Q: The target is the S-chain of glutamate mutase from Actinomycetota, possibly just one domain of it, and the binder is a 77-residue minibinder.

Target: MPPHVRPMPDITSERLPDQDHHLPAERARPVLISSVASDSHTWNLVFLQLLIEELGHEVINLGPCVPDELLIAECRDRRPGLVVISTVNGHGYQDGLRVIGKLRACEDLANIPVVIGGKLGVSGPGQSYAAELAGAGFDAVFPDGAEAVSSFTRYVEKLPQRVVS

Starting binder: RFLRRFYRRMYRRFFPSEDDGMSAEEMRLLQQLIELVKRARDSEEAERIFEEEEREAPPDTTPAEYLKSILRALEAR

In silico complex, binder last:
């Protein structure tokens, strides 16, 4: 049903690295929403912010035209539990490949789930941009279409969260 | 929920092309409005205020004027 969704990271395989002796309160990490550098659209970002907030998550919305290095710096500063790349200018395939390559090259960020949605481009017969983006390191891909919002909602509902009962 | 419906209607009204026309000031006002609604005790009253301001806005209202009028109406509570 969803296009190419990678499983959530196995938290048991990652429980050793970066574990503090305790956290004062269990707090779900925020969801970070970002565009890409070439995309000045904001309507998609605000729509996602409102949807994710309704699902009970705190949202950091970086806005449009986000350079790759700003995205990386914000991920280091804010340590989000999910990064959502949303782009609607039609270049999501090429821009997505670039962005995920940089994020996965940062070892300190490589365990953060990253998903992409929107207008990824037109693929030819036998070609699947979603499969190629998932193979490049995205944990899920949500191409624009009738199922995109419901598939994304189900993905977010499976994330750990503190504020929604 | 009503915020997403409001947002879609506002967007169609003021930004009919596919290009996103929201300025930094309009985005700031919108975020301020969202925060105010999240703190409101009575979401049905907030929705009624939105609907009334939407009906009463003059046809030549700018997006910034529209958002400011809603903010003022909410703050009057």
């Amino acid at each position: 049903m969803p296009p190419h969704v990678r499983p959530m990271p196995d938290i048991t395989s990652e429980r050793l690295p970066d574990q503090d002796h305790h956290l004062p309160a269990e707090r779900a990490r925020p969801v970070l929403i970002s565009s890409v550098a070439s995309d000045s659209h904001t309507w998609n970002l605000v729509f996602l912010q409102l949807l994710i907030e309704e699902l009970g998550h705190e949202v950091i919305n970086l806005g449009p035209c986000v350079p790759d290095e700003l995205l990386i710096a914000e991920c280091r500063d804010r340590r989000p539990g999910l990064v959502v790349i949303s782009t609607v200018n039609g270049h999501g395939y090429q821009d997505g490949l670039r962005v995920i390559g940089k994020l996965r090259a940062c070892e300190d960020l490589a365990n953060i789930p990253v998903v992409i949605g929107g207008k990824l481009g037109v693929s030819g017969p036998g070609q699947s941009y979603a499969a190629e983006l998932a193979g490049a390191g995205f944990d899920a891909v949500f191409p624009d279409g009738a199922e995109a919002v419901s598939s994304f909602t189900r993905y977010v509902e499976k994330l750990p969260q503190r504020v929604v009962s | 929920r009503f915020l997403r419906r409001f947002y879609r209607r506002m967007y169609r009204r003021f930004f009919p092309s596919e290009d996103d026309g929201m300025s930094a000031e309009e985005m700031r006002l919108l975020q301020q409005l969202i925060e105010l609604v999240k703190r409101a005790r009575d979401s049905e009253e907030a929705e009624r205020i939105f609907e009334e301001e939407e009906r009463e806005a003059p046809p030549d209202t700018t997006p910034a004027e529209y958002l400011k009028s809603i903010l003022r109406a909410l703050e009057a509570r």

How does the starting design sit?

A: Every structure and effect on binding described here comes from prediction, so each is a plausible estimate rather than a measurement. Two binder helices lie against a target helix that presents the hydrophobic Trp43, Val46, Phe47, Leu50 and Leu51. The binder's first helix covers these with Leu3, Arg4, Tyr7 and Tyr11, and its second adds Met27, Leu30 and Ile34.

Polar contacts border the patch. At one end, binder Arg4 and Lys38 form salt bridges with target Glu54 and Glu53, respectively, and binder Gln31 hydrogen-bonds to target Gln49. At the other, Asp20 in the binder's connecting loop hydrogen-bonds to target Thr42 and Trp43.

Q: What does R4I+M22K do to the binder?

A: This mutant is a poorer predicted binder. Arg4 lies along target Phe47, Leu50 and Leu51 and ends in a salt bridge with Glu54, while Met22 only grazes target Thr42. The mutant cannot be placed reliably, so its contacts are unknown. Isoleucine lacks arginine's reach and charge, a plausible cause, but the lysine may contribute too.

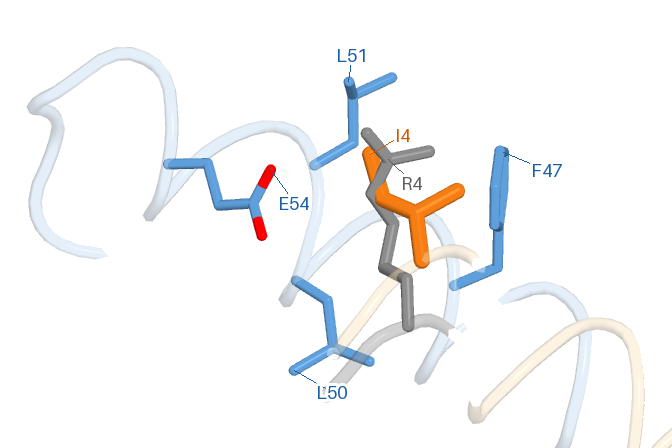
R4I beside target Phe47, Leu50, Leu51 and Glu54, with the old side chain gray, the new one orange and target residues blue. In every panel, a dashed line is a polar contact in that particular model; a bond that most other predictions lack is treated as absent in the text.

Q: And R1Y+Y11Q?

A: Predicted affinity falls, and the starting design remains the running best. Binder Arg1 hydrogen-bonds to target Glu54 through its backbone, which tyrosine could also do in principle. Tyr11 rests against target Trp43, and glutamine has no ring to offer there. That makes Y11Q the likelier culprit, though the mutant's pose is uncertain and the two effects cannot be separated.

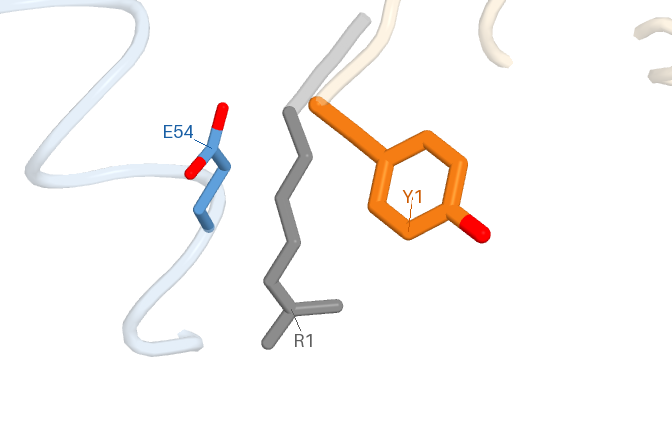
R1Y shown with target Glu54.

Q: What about D20E, in the connecting loop?

A: It is predicted to be tolerated, with no clear gain, so it is not kept. Binder Asp20 touches target His41 and Thr42 and hydrogen-bonds to Thr42 and the Trp43 backbone. Glutamate, one carbon longer, loses those bonds and merely brushes His41. The contacts do not explain why this costs so little.

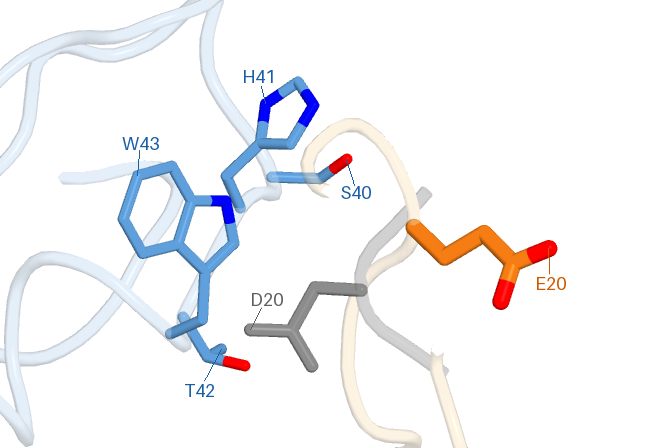
D20E with target Ser40, His41, Thr42 and Trp43.

Q: How does Y7F fare?

A: It is a better predicted binder and becomes the running best. Binder Tyr7 sits among target Trp43, Val46, Phe47 and Leu50 and hydrogen-bonds to the Trp43 backbone. Phenylalanine gives up that bond but keeps the same hydrophobic neighbours. The ring appears to be what matters, and the bond may not repay the cost of taking a hydroxyl out of water.

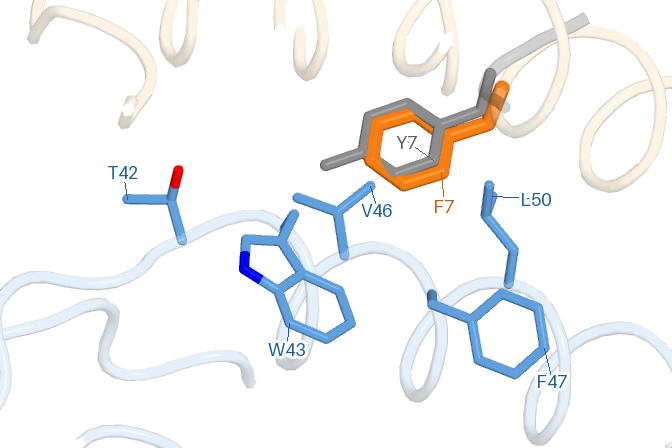
Y7F with target Thr42, Trp43, Val46, Phe47 and Leu50.

Q: What happens with F7A+R8F+E18L+L30Q?

A: The combination is predicted to be severely damaging, and no dependable pose emerges. In the running best, Phe7 occupies the middle of the patch, Arg8 leans on target Phe47, Glu18 forms a salt bridge with target Lys119, and Leu30 touches target Val46. The mutations remove the central ring and two charges and make a hydrophobic contact residue polar. Losing the ring probably matters, but none of the four can be blamed alone.

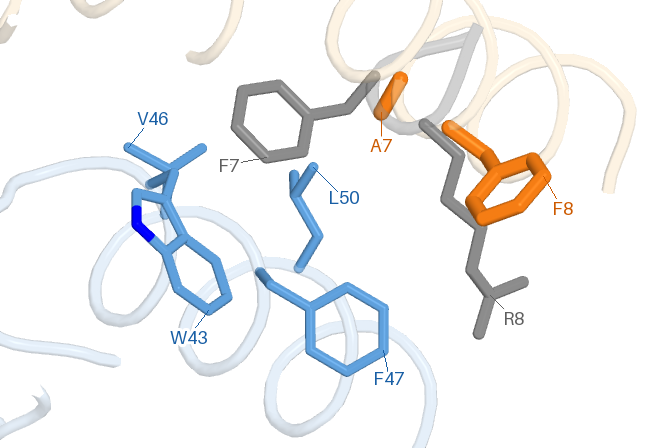
F7A and R8F with target Trp43, Val46, Phe47 and Leu50, the mutant laid onto the earlier design's pose.

Q: And R4F by itself?

A: Predicted affinity falls sharply. Phenylalanine might seem suited to target Phe47, Leu50 and Leu51, yet the mutant has no trustworthy placement. Arginine offers those residues a flexible hydrocarbon stem while its charged tip reaches Glu54. Together with the earlier isoleucine mutant, this suggests that hydrophobicity alone is not enough at binder position 4.

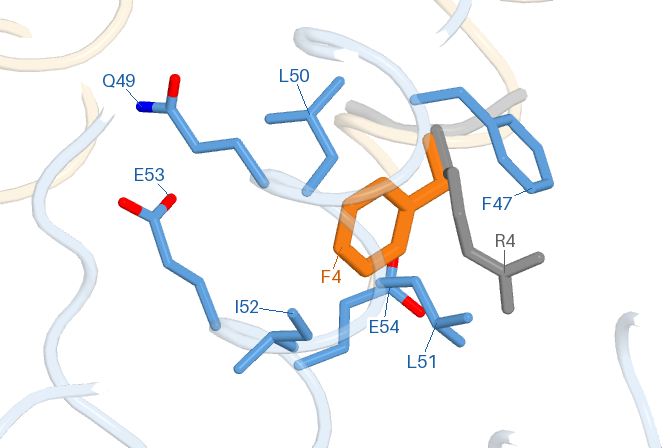
R4F with target Phe47 and Gln49 through Glu54, the mutant laid onto the earlier design's pose.

Q: What comes of R1L+I34N?

A: The pair is predicted to be harmful, so the Y7F design stays the running best. Binder position 1 only skims target Glu54, whether arginine or leucine. Asn34 trades isoleucine's contact with target Leu50 for a hydrogen bond to Glu53, and binder Met27 picks up a contact with target Thr42. The likely inference is that covering Leu50 is worth more than the new bond, although R1L could play a part.

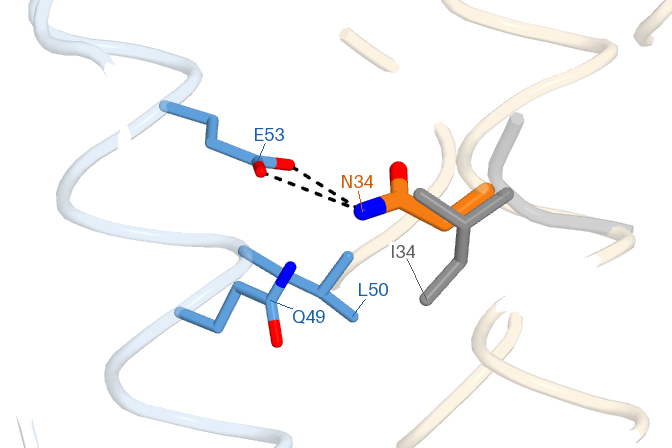
I34N with target Gln49, Leu50 and Glu53.

Q: How about Y11E?

A: This is a poorer predicted binder, and its position on the target is unresolved. The mutation replaces the binder ring lying against target Trp43 with a charged group that prefers water. As a single change, it supports the suspicion raised by Y11Q that the tryptophan favors an aromatic or hydrophobic partner here.

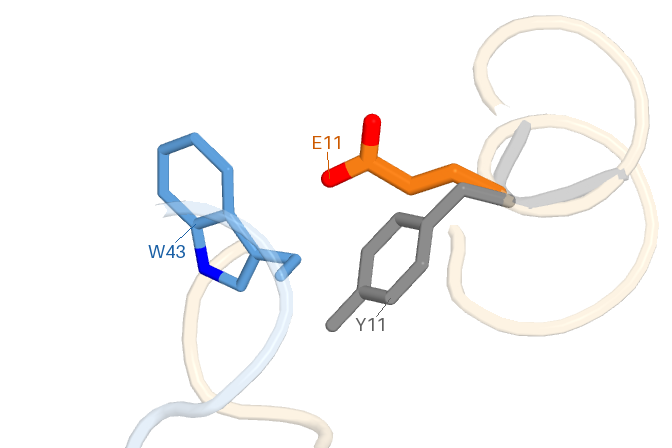
Y11E with target Trp43, the mutant laid onto the earlier design's pose.

Q: What does G21D+M27F do?

A: Predicted affinity rises greatly, and both mutations enter the running best. The binder shifts on the target. Where Gly21 had only a glancing contact with target Thr42, Asp21 nestles against Thr42 and Trp43 and hydrogen-bonds to both backbones and to the Thr42 side chain. This is a classic arrangement, since the start of a helix exposes backbone NH groups that suit a carboxylate.

Meanwhile, binder Met27 touched target Val46, and the broader Phe27 reaches Thr42 and Gly63 as well. Either change could account for the gain, or both.

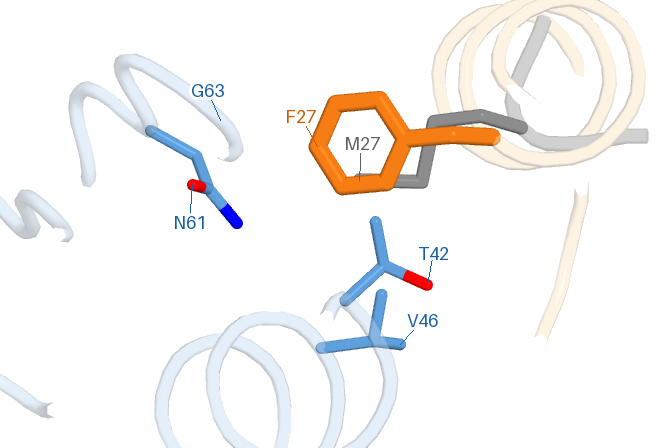
M27F with target Thr42, Val46, Asn61 and Gly63.

Q: And M22L+Q31N?

A: This mutant is a much poorer predicted binder. In the shifted pose, binder Met22 touches target Thr42 and Val46. Leu22 stays against Thr42 and adds a backbone hydrogen bond to it, but loses Val46. Asn31, shorter than glutamine, loses the hydrogen bond to target Gln49. Binder Asp21 gains a contact with target His41. Reduced reach may contribute, but these modest changes do not fully explain so large a drop.

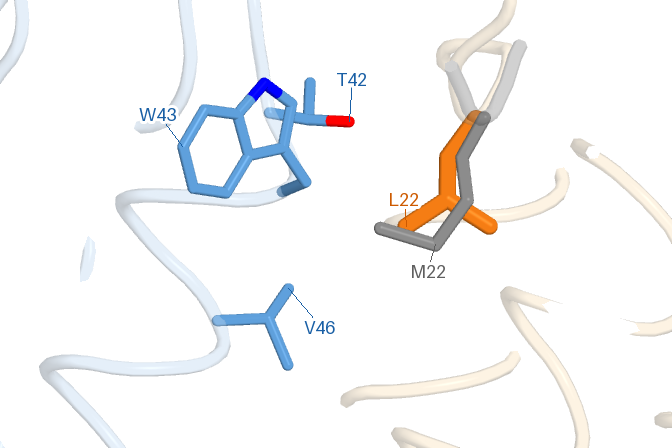
M22L with target Thr42, Trp43 and Val46.

Q: What about K38R?

A: It is predicted to be harmless but no advance, so Lys38 stays. Arginine keeps the salt bridge to target Glu53, though it loses lysine's snug contact with that residue. Either positive side chain seems to serve at this edge of the binder.

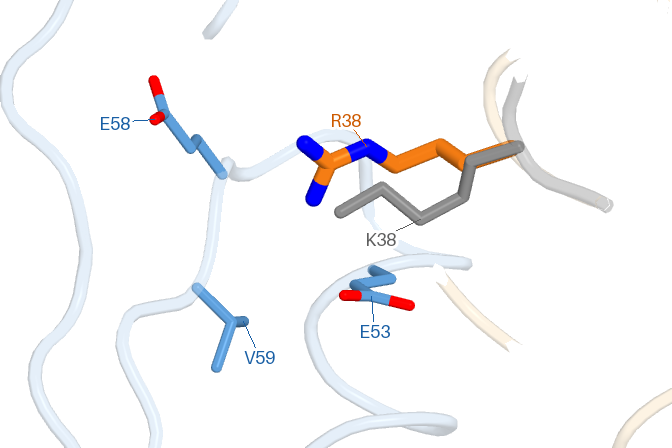
K38R with target Glu53, Glu58 and Val59.

Q: How does R1G+M10F+Q31L+Q32E turn out?

A: The set is predicted to be advantageous and becomes the running best. Gly1 replaces arginine's contact with target Glu54 with a backbone hydrogen bond. Leu31 gives up glutamine's bond to target Gln49 and rests against Asn61 on a target strand. Binder positions 10 and 32 have no consistent target contact before or after. No mutation can take sole credit, but the Gln49 bond and the Arg1 side chain both look dispensable.

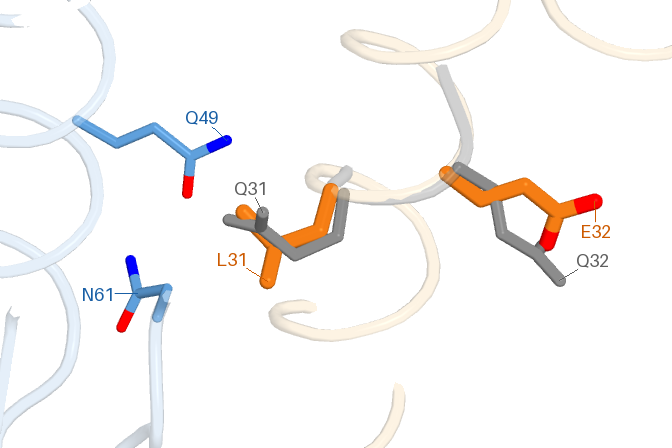
Q31L and Q32E with target Gln49 and Asn61, the old binder laid onto the new pose.

Q: And D19E+M22G+L30M?

A: Predicted affinity rises, and all three are carried into the running best. Binder position 19 stays out of steady contact. Gly22 loses methionine's side-chain contact with target Thr42 but retains a backbone hydrogen bond to it. Met30 reaches target Trp43 as well as the Val46 that leucine touched.

Binder Phe10, Phe15 and Glu26 now also meet Trp43, while Asp21 sits less closely against Thr42. Fuller enclosure of the tryptophan is a reasonable explanation, perhaps through a more flexible loop, the longer methionine, or both.

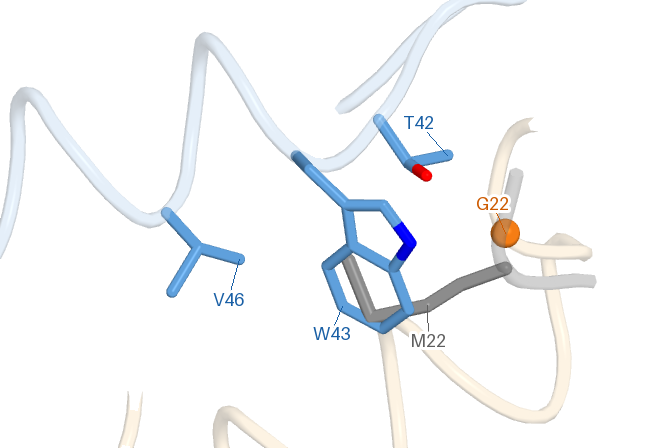
M22G with target Thr42, Trp43 and Val46.

Q: What does G22Q do?

A: It is predicted to be damaging, so Gly22 stays. Glutamine touches target His41 but loses the backbone bond to Thr42, and neighbouring binder Asp21 loses its hydrogen bonds to Thr42 and Trp43. The mutation seems to pull the loop out of its bonding arrangement. Methionine was compatible with those bonds earlier, so the preference for glycine may depend on the surrounding sequence.

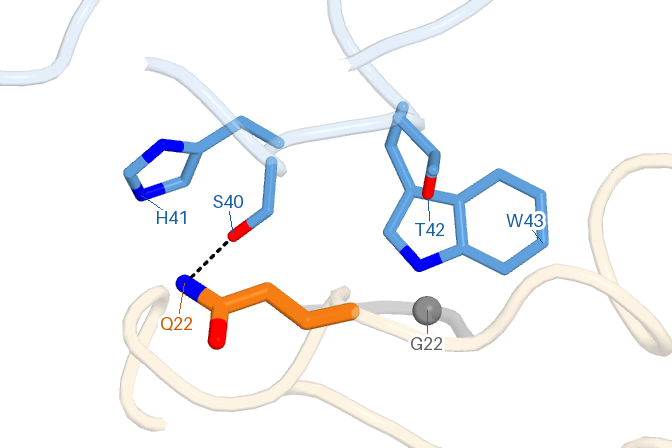
G22Q with target Ser40, His41, Thr42 and Trp43.

Q: What about F10H+F15L+G22E+L31F?

A: Predicted affinity falls steeply, and the binder moves on the target. His10 still touches target Trp43, but Leu15 leaves it and only brushes His41. Glu22 has no lasting target contact, and Asp21 loses its contact with His41 and its bonds to Thr42. Phe31 spans target Gln49 and Asn61, binder Arg4 and Arg8 gain contact with target Phe47, and binder Phe14 meets Trp43, yet these additions do not compensate. The loosened loop echoes G22Q, although any of the four mutations may contribute.

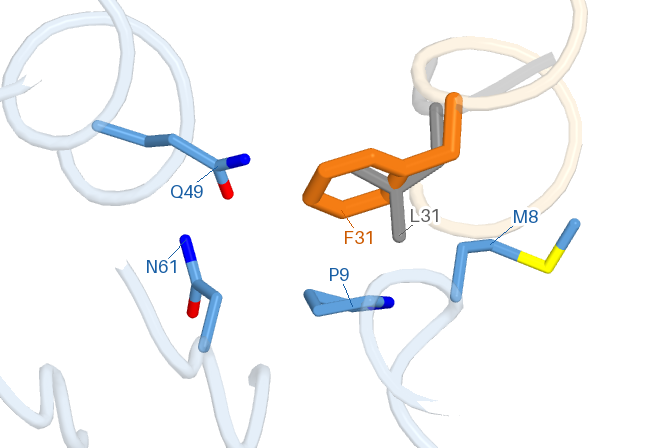
L31F with target Met8, Pro9, Gln49 and Asn61, the old binder laid onto the new pose.

Q: Which design is best overall?

A: The one that combines R1G+Y7F+M10F+D19E+G21D+M22G+M27F+L30M+Q31L+Q32E. It is a far better predicted binder than the start, with a confidently modelled interface.

Final binder: GFLRRFFRRFYRRFFPSEEDDGSAEEFRLMLELIELVKRARDSEEAERIFEEEEREAPPDTTPAEYLKSILRALEAR

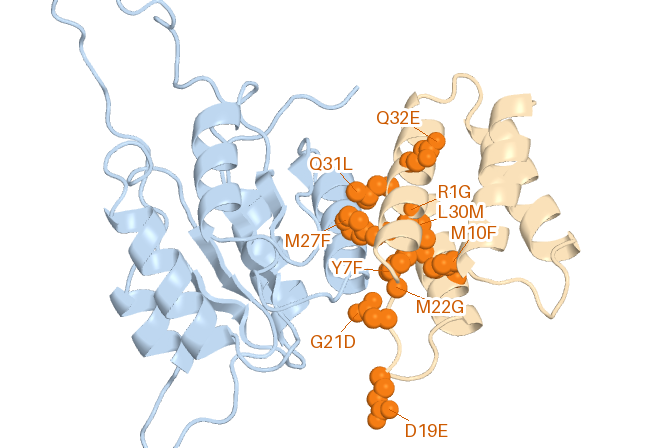
The final complex, with the target pale blue, the binder pale orange and the side chains that differ from the start as orange spheres.

Q: What does this target want from a binder?

A: The predictions favor hydrophobic cover along the target helix, with polar anchors at both ends. Binder Phe7 takes the centre, Leu3 and Ile34 cover target Leu50, and Phe10, Tyr11, Phe15 and Met30 surround target Trp43. Phe27 spreads across target Thr42, Leu45, Val46, Asn61, Gly63 and Pro64, with Leu31 also against Asn61. Several of these arrived in groups, so their individual worth is uncertain.

At one end, the predictions favor binder Asp21 bonded to the backbone of target Thr42 and Trp43, with glycine beside it at 22. At the other, they favor Arg4 paired with target Glu54, and lysine or arginine at 38 paired with Glu53. Binder Glu35 sits close to the like-charged Glu53, a possible repulsion that remains untested.

They disfavor purely hydrophobic replacements for Arg4, polar replacements for Tyr11 and changes that dislodge the Asp21 loop. Less certainly, they also disfavor shrinking Phe7 or making positions 30 and 34 polar, even in exchange for a hydrogen bond.